# Designing a nanobody against TraN

How does a binder grip a surface where oily side chains, charged groups and exposed backbone lie side by side? This site on TraN, a conjugative transposon protein from Phocaeicola, mixes all three along its strands and loops. Covering nonpolar surface is usually favorable, but any polar group buried in the process needs a partner to replace the water it loses.

The target sequence, which may be one domain of TraN: LWETYHRKVVRRPSPSLHVKYADEPLLLNVEMKDFIHDGSTVNRPNNAQEIYLKELGSESPMLVHLIMKSLHKENKRKVKHIGCKRFGIQYLLKGIYVHNDLLYLHTEIKNQSNVPFDVDYITFKIVDKKVAKRTAIQEQVLFPLRAYNYAVRVAGKKSERTVFCLQKFTIPDGKQLVVEMNEKNGGRHQTFTVENEDLVQAETINELRVR

The starting nanobody: QVQLVESGGGLVQAGDSLRLSCAASGRISDNYIMAWFRQAPGKEREFVAAIPWFLRMPYYADSVRGRFTISKDNAKNTVNLRMNSLKSEDTAIYYCAAIPNKPVVPLSGGNGNAYWGQGTQVTVSS

Backbone model:
Amino acid sequence: LWETYHRKVVRRPSPSLHVKYADEPLLLNVEMKDFIHDGSTVNRPNNAQEIYLKELGSESPMLVHLIMKSLHKENKRKVKHIGCKRFGIQYLLKGIYVHNDLLYLHTEIKNQSNVPFDVDYITFKIVDKKVAKRTAIQEQVLFPLRAYNYAVRVAGKKSERTVFCLQKFTIPDGKQLVVEMNEKNGGRHQTFTVENEDLVQAETINELRVR
Amino acid sequence: QVQLVESGGGLVQAGDSLRLSCAASGRISDNYIMAWFRQAPGKEREFVAAIPWFLRMPYYADSVRGRFTISKDNAKNTVNLRMNSLKSEDTAIYYCAAIPNKPVVPLSGGNGNAYWGQGTQVTVSS
């Protein structure tokens, strides 16, 4: 399908500085005006980035990076009441976002103590709601694809925010997502849960602003 | 296809340290999880540690947490396991694995979609 459509577009005989492929959202379009028109060099067209972001889908590493950077920069609290606060450490889920087949989790570690917090590990697991954590060999683990601003040390009286990118998933009935963060050489461990009801209300990302 | 070759096994005394290395031939996709498993005689192969190929986010079995460290070197196409404070119960054949990162990853010693190395023996005498 893509190759058939692409061949049709490529065979147009009239290259133009103002080629206006219509509002058809589906085309990869390399137009000379997109590379020349903004007055800078030909190496970075601003308007073309917005178009390509819409058409590249969720698997482009550059698009994923830009989404995570934008979410981190906006720093909005879209999710309330999901997190853990113990031992002078707060571990919060601030937002859940979706773009195509990817989920983005914006998290924050607040260290309200004077002692640096060193992260040993952070895990994302699907577990049964009524059963304590199992150590059997069949753990159901989610591994992020990417992370933006992933910090392994949070200084005293400081905060660090990370955006994790995961493959899209849903939580089966009777199960929950457990996010666990353990301290290296310490006991200030943090755990919180995410219900499927929170996950399916993730905010859809339709557009990315590039500065 | 990825081929995995472990090295660094041997005989050590309890309390010693040992470093295992896993060399991959071929390109490891960004969406893979690199892992170590181990199998003691008469037991099932069990999870030891994992690390996403693209992220420094290690994950450990409870029995080794705090003693073992998994790391990766993307430039050398290797994954390492540094084992400190070894115990006799750590005696096993250690296997390197490359596991496709599907949305939910079962950390099972029988994962049919994983690439497995041939194993390297670690023996800890008391």
């Amino acid at each position: 399908l893509w190759e058939t459509y692409h061949r049709k577009v490529v065979r147009r005989p009239s290259p133009s500085l103002h080629v206006k492929y219509a509002d058809e959202p589906l085309l990869l379009n390399v137009e000379m005006k997109d590379f020349i028109h903004d007055g800078s060099t030909v190496n970075r067209p601003n308007n073309a980035q917005e178009i390509y972001l819409k058409e590249l889908g969720s698997e482009s590493p550059m698009l994923v990076h830009l989404i995570m950077k934008s979410l981190h920069k906006e720093n909005k609290r879209k999710v309330k009441h999901i997190g853990c606060k113990r031992f002078g450490i707060q571990y919060l889920l601030k937002g859940i976002y979706v773009h195509n087949d990817l989920l983005y989790l914006h998290t924050e570690i607040k260290n309200q103590s004077n002692v640096p917090f060193d992260v040993d590990y952070i895990t994302f697991k699907i577990v049964d709601k009524k059963v304590a954590k199992r150590t059997a060999i069949q753990e159901q683990v989610l591994f992020p694809l990417r992370a933006y601003n992933y910090a392994v040390r949070v200084a005293g009286k400081k905060s660090e925010r990370t955006v994790f990118c995961l493959q899209k998933f849903t939580i089966p009935d009777g199960k929950q997502l457990v996010v666990e963060m353990n301290e290296k050489n310490g006991g200030r461990h943090q755990t919180f849960t995410v219900e499927n009801e929170d996950l399916v209300q993730a905010e859809t990302i339709n557009e990315l602003r590039v500065r | 296809q990825v081929q995995l070759v472990e090295s660094g096994g041997g005989l050590v005394q309890a309390g010693d340290s040992l470093r295992l290395s896993c060399a991959a031939s071929g390109r490891i996709s960004d969406n893979y999880i690199m892992a170590w498993f181990r199998q003691a005689p008469g037991k099932e192969r069990e999870f030891v540690a994992a690390i996403p190929w693209f992220l420094r986010m290690p994950y450990y079995a409870d029995s080794v947490r705090g003693r073992f460290t998994i790391s990766k070197d993307n430039a050398k196409n290797t994954v390492n396991l540094r084992m400190n404070s070894l115990k006799s119960e750590d005696t096993a054949i250690y296997y390197c694995a490359a596991i496709p990162n599907k949305p939910v990853v079962p950390l099972s010693g029988g994962n049919g979609n994983a690439y497995w190395g041939q194993g390297t023996q670690v023996t800890v005498s008391s």

Residues are numbered sequentially along each chain, not by an antibody scheme. All structures and outcomes here are computed, and none has been checked by experiment.

At the start, the nanobody's three binding loops, CDR1, CDR2 and CDR3, meet around target F143. CDR2 also covers target P144 through A147, while CDR3 forms backbone hydrogen bonds with target E139 and V141. Each variant mutates the best design so far.

1. What does K102->G do in CDR3? The variant comes out ahead in the prediction and is carried forward. Lysine and glycine both only graze target Q167, while binder Y59 gains contact with target F143 and loses a hydrogen bond to K125. Glycine's flexibility may help the loop settle, but the contacts offer no clear explanation.

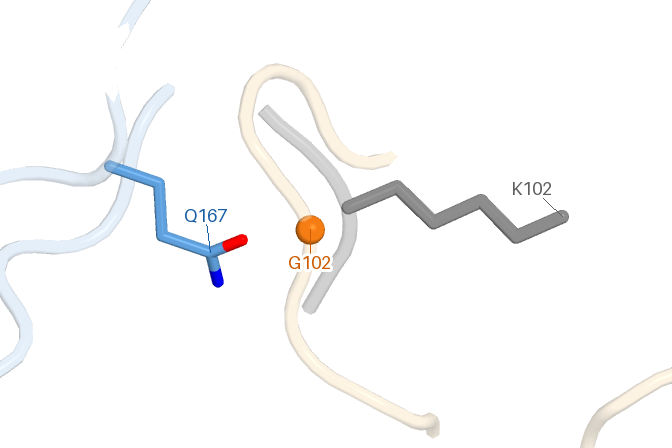
K102->G beside target Q167, with the old side chain in gray, the new residue in orange and the target in blue. Here and below, any dashes link polar atoms that lie close in one sampled model; the text counts only contacts that most of the models share.

2. How does P58->T + P103->I fare? It falls far behind in the prediction, with no reliable bound arrangement, and is dropped. Binder P58 had brushed target Y121, and P103 had rested against target Q167. Proline restricts the backbone, so either mutation might disturb a loop's shape.

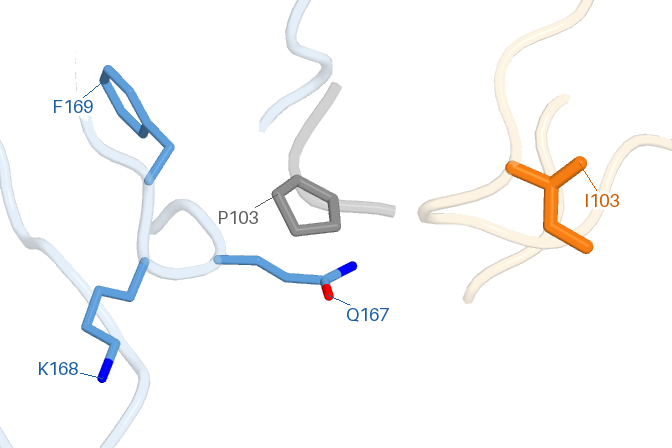
P103->I laid onto the earlier design's pose, near target Q167, K168 and F169.

3. What happens with I33->T + Y59->L? This variant is far less likely to bind, by the model, which cannot place it with confidence. Both original residues touch target F143, and binder Y59 also meets target T123, K125 and V141 and hydrogen-bonds to E139. Threonine is more polar than isoleucine, and leucine lacks tyrosine's ring and hydroxyl, so either could be responsible. Neither is kept.

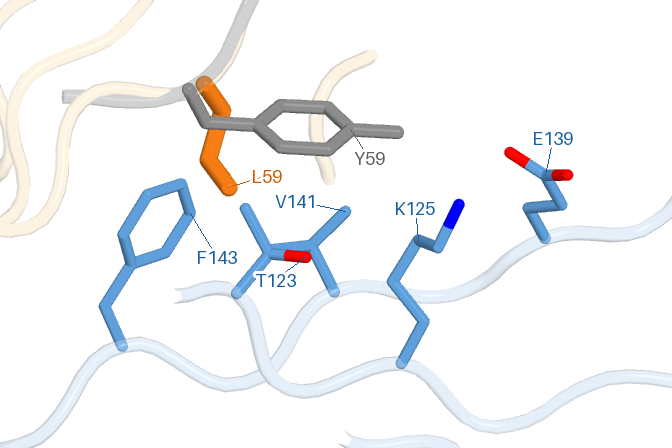
Y59->L laid onto the earlier design's pose, with target T123, K125, E139, V141 and F143.

4. And Y59->A + L107->S? Predicted affinity falls, and the pair is set aside. Binder A59 retains only the contact with target F143, while S107 gives up leucine's hold on target V141 and F143 and just skims I137. The nanobody shifts, gaining some CDR3 contacts but losing the salt bridge from its D30 to target R146. The smaller side chains probably cover the nonpolar surface less well.

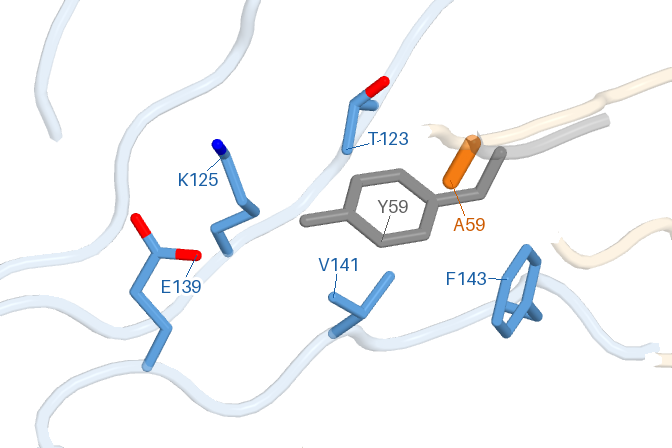
Y59->A with target T123, K125, E139, V141 and F143.

5. Where does P52->R + P58->K + V104->M lead? The predicted effect is strongly negative, no convincing complex emerges, and the variant is discarded. Binder P52 had touched target F143, and V104 had lain against target Q140 and L142. A long, charged arginine may fit poorly beside F143, but the loss of P58 and the longer side chain at 104 are also suspects.

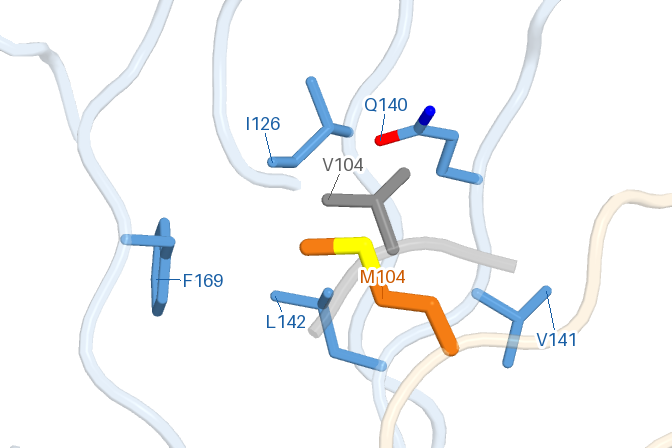
V104->M among target I126, Q140, V141, L142 and F169.

6. What about V105->I + P106->N? Predicted affinity rises, making this the best design so far. Binder I105 keeps the backbone hydrogen bond to target V141 and the contact with F143, and N106 lightly touches target Q138 and E139, where proline had no steady contact. Binder D30 and N31 now reach target E55, although L107 leaves target F143. Isoleucine may fill the space better, or asparagine may relax the loop.

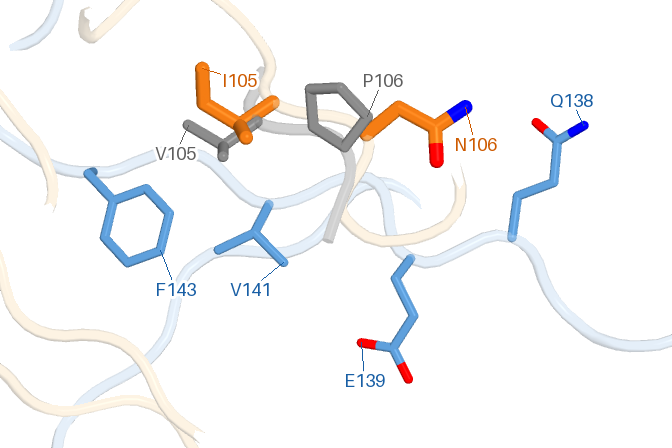
V105->I + P106->N beside target Q138, E139, V141 and F143.

7. What is the effect of F54->E in CDR2? The prediction is essentially unchanged, so F54 stays. Glutamate still lies against target R146, without forming a salt bridge, and loses phenylalanine's contact with target Y52. As the nanobody shifts, its V104 reaches target I126 and its D30 and N31 leave target E55. The aromatic ring appears dispensable.

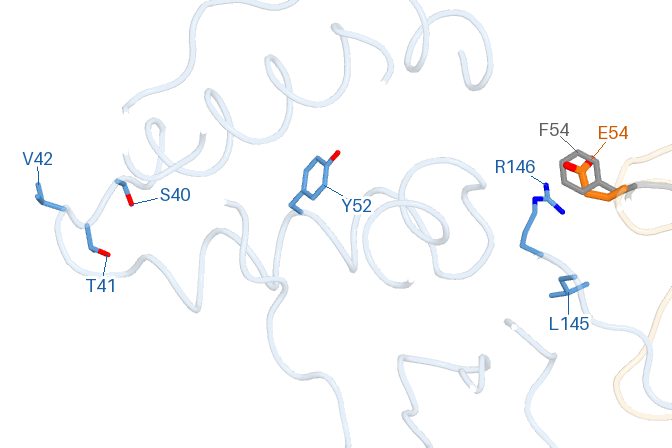
F54->E with target S40, T41, V42, Y52, L145 and R146.

8. How does R27->A + Y59->G + V104->A compare? It comes out far behind in the prediction and is not kept. Binder position 27 loses a salt bridge to target E55, and A104 holds target Q140 but lets go of L142. Tyrosine's broad footprint at 59 shrinks to a faint touch on target F143, and the nanobody moves. Stripping side chains from all three loops plausibly removes too much of the interface.

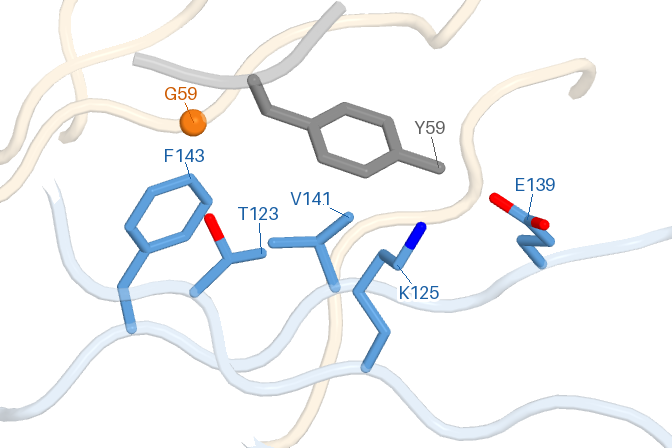
Y59->G with target T123, K125, E139, V141 and F143.

9. What comes of D30->Y + F54->I + R56->L? Predicted affinity holds about level, and the best design so far stands. Binder position 30 trades target E55 for target Y52, I54 still meets target R146, and position 56 only grazes target Y150 with either side chain. These positions may be tolerant, or gains and losses may cancel.

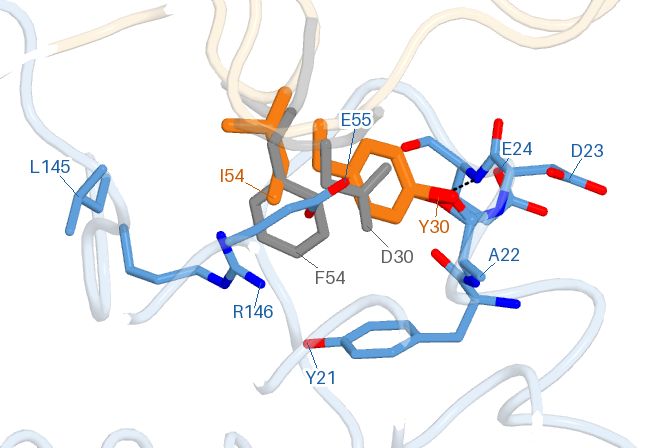
D30->Y + F54->I with target Y21 through E24, E55, L145 and R146.

10. What does the model make of S29->D + P58->A? It finds the variant much less likely to bind and settles on no dependable placement, so both mutations are dropped. Binder S29 had hydrogen-bonded to target E55, which aspartate could repel. Binder P58 only skimmed target D120, Y121 and T123, yet threonine, lysine and alanine there have all accompanied large setbacks. That suggests a structural role, though none of those mutations came alone.

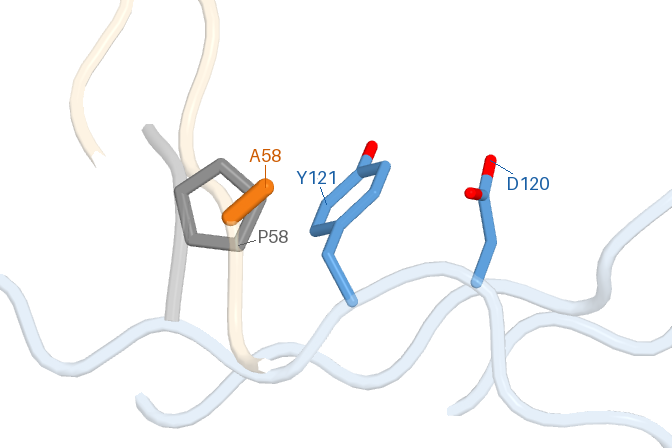
P58->A near target D120 and Y121.

11. How does P52->S + V104->I + S108->N turn out? The predicted effect is positive, and all three are carried forward. Binder S52 still touches target F143, I104 adds target F169 to valine's contacts with Q140 and L142, and N108 brushes target I137 through E139. Binder P58 also settles against target Y121. Isoleucine's longer nonpolar reach is a plausible cause, but this variant does not isolate it.

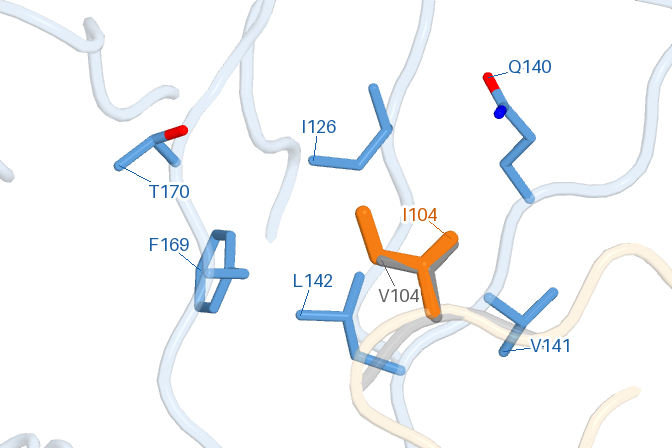
V104->I among target I126, Q140, V141, L142, F169 and T170.

12. What follows from D30->S + N31->Y + I104->V? The variant comes out behind in the prediction and is left aside. Binder V104 no longer reaches target F169. In a shifted complex, binder positions 30 and 31 lose their hydrogen bonds to target E55 and the salt bridge to R146, and only graze target I51. This fits a preference for isoleucine at 104, though the CDR1 losses could equally explain it.

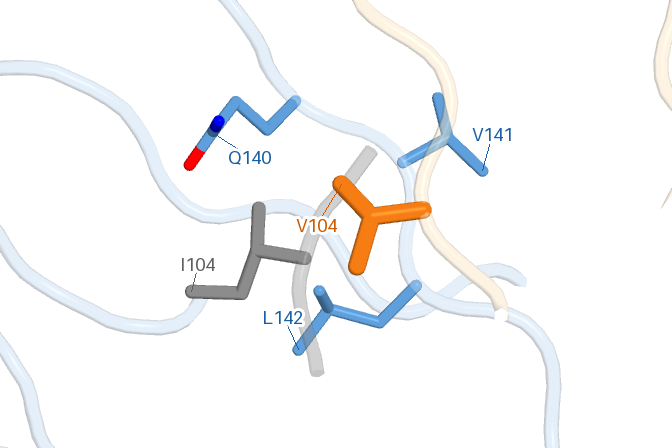
I104->V with target Q140, V141 and L142, the old binder laid onto the new pose.

13. What about S29->L + I105->D? Predicted affinity falls sharply, and neither is kept. Binder L29 cannot make serine's hydrogen bond to target E55. Binder D105 loses both the backbone bond to target V141 and the contact with F143, ending up just touching E139 as the nanobody shifts. A carboxylate is probably costly to bury against an aromatic ring, especially near another acid.

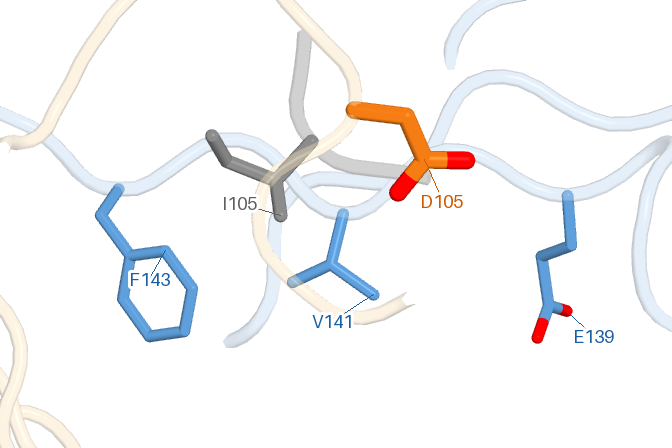
I105->D with target E139, V141 and F143.

14. How does L55->W + I105->N do? The predicted effect is heavily negative, with no trustworthy complex, and the design stays as it was. Binder L55 had fitted along target P144 through A147, where tryptophan may be too bulky. Asparagine at binder position 105 would put a polar group beside target F143. Either change could account for the result.

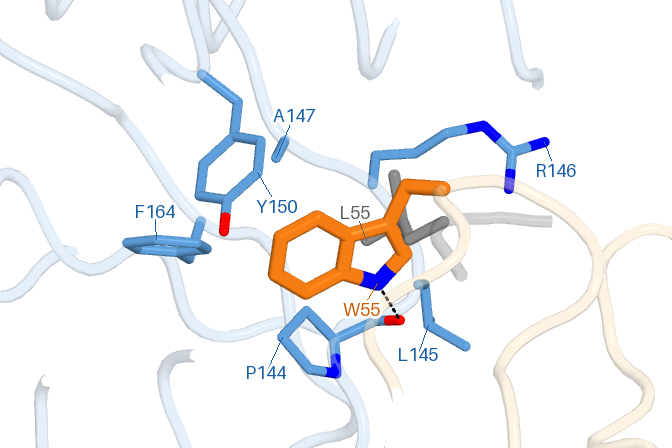
L55->W with target P144 through A147, Y150 and F164.

15. What happens with I33->K + I105->V? By the model, this variant is far less likely to bind, and it is discarded without a credible bound structure. Both isoleucines had rested on target F143. Valine at 105 made the same contacts in earlier designs, so suspicion falls mainly on the charged lysine at 33.

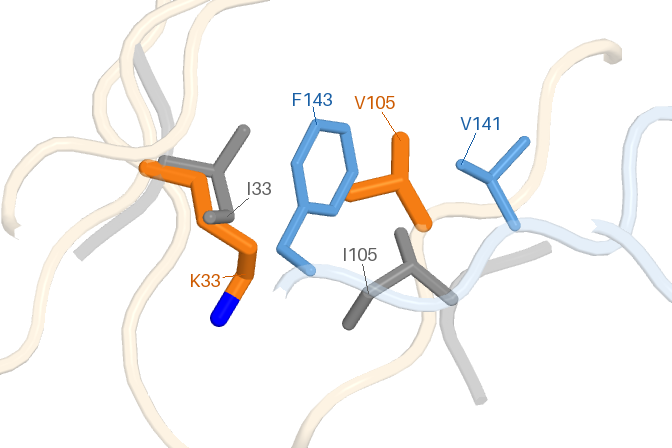
I33->K + I105->V laid onto the earlier design's pose, with target V141 and F143.

The best design overall carries P52->S + K102->G + V104->I + V105->I + P106->N + S108->N. It comes out far ahead of the start in the prediction, and its interface is modelled with confidence.

Its sequence: QVQLVESGGGLVQAGDSLRLSCAASGRISDNYIMAWFRQAPGKEREFVAAISWFLRMPYYADSVRGRFTISKDNAKNTVNLRMNSLKSEDTAIYYCAAIPNGPIINLNGGNGNAYWGQGTQVTVSS

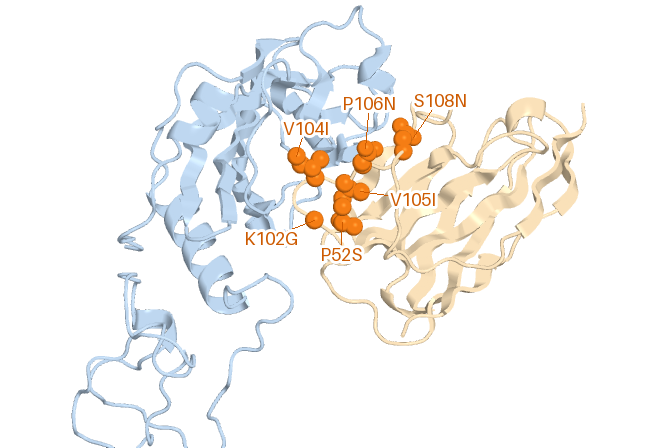
The whole final complex, with the target in pale blue, the binder in pale orange and side chains that differ from the start as orange spheres.

So what does TraN want from a binder? Most mutations came in groups, so the lessons for single positions are inferences. The predictions favor an uncharged, largely nonpolar enclosure around target F143, built from binder I33, A50, Y59 and I105, with serine or proline at 52. Tyrosine suits 59 because it offers both a broad ring and a hydrogen bond to target E139. In CDR3, they favor aliphatic residues: I104 reaching target L142 and F169, and I105 and L107 pairing their backbones with target V141 and E139.

Around that core, the favored design keeps binder L55 and M57 against target P144 and its neighbors, prolines at 58 and 103, and polar CDR1 residues facing target E55 and R146. Binder position 54 accepts varied chemistry, and 102 needs no side chain. The predictions argue against shrinking binder Y59, replacing those two prolines, or putting polar or charged side chains at 33 and 105.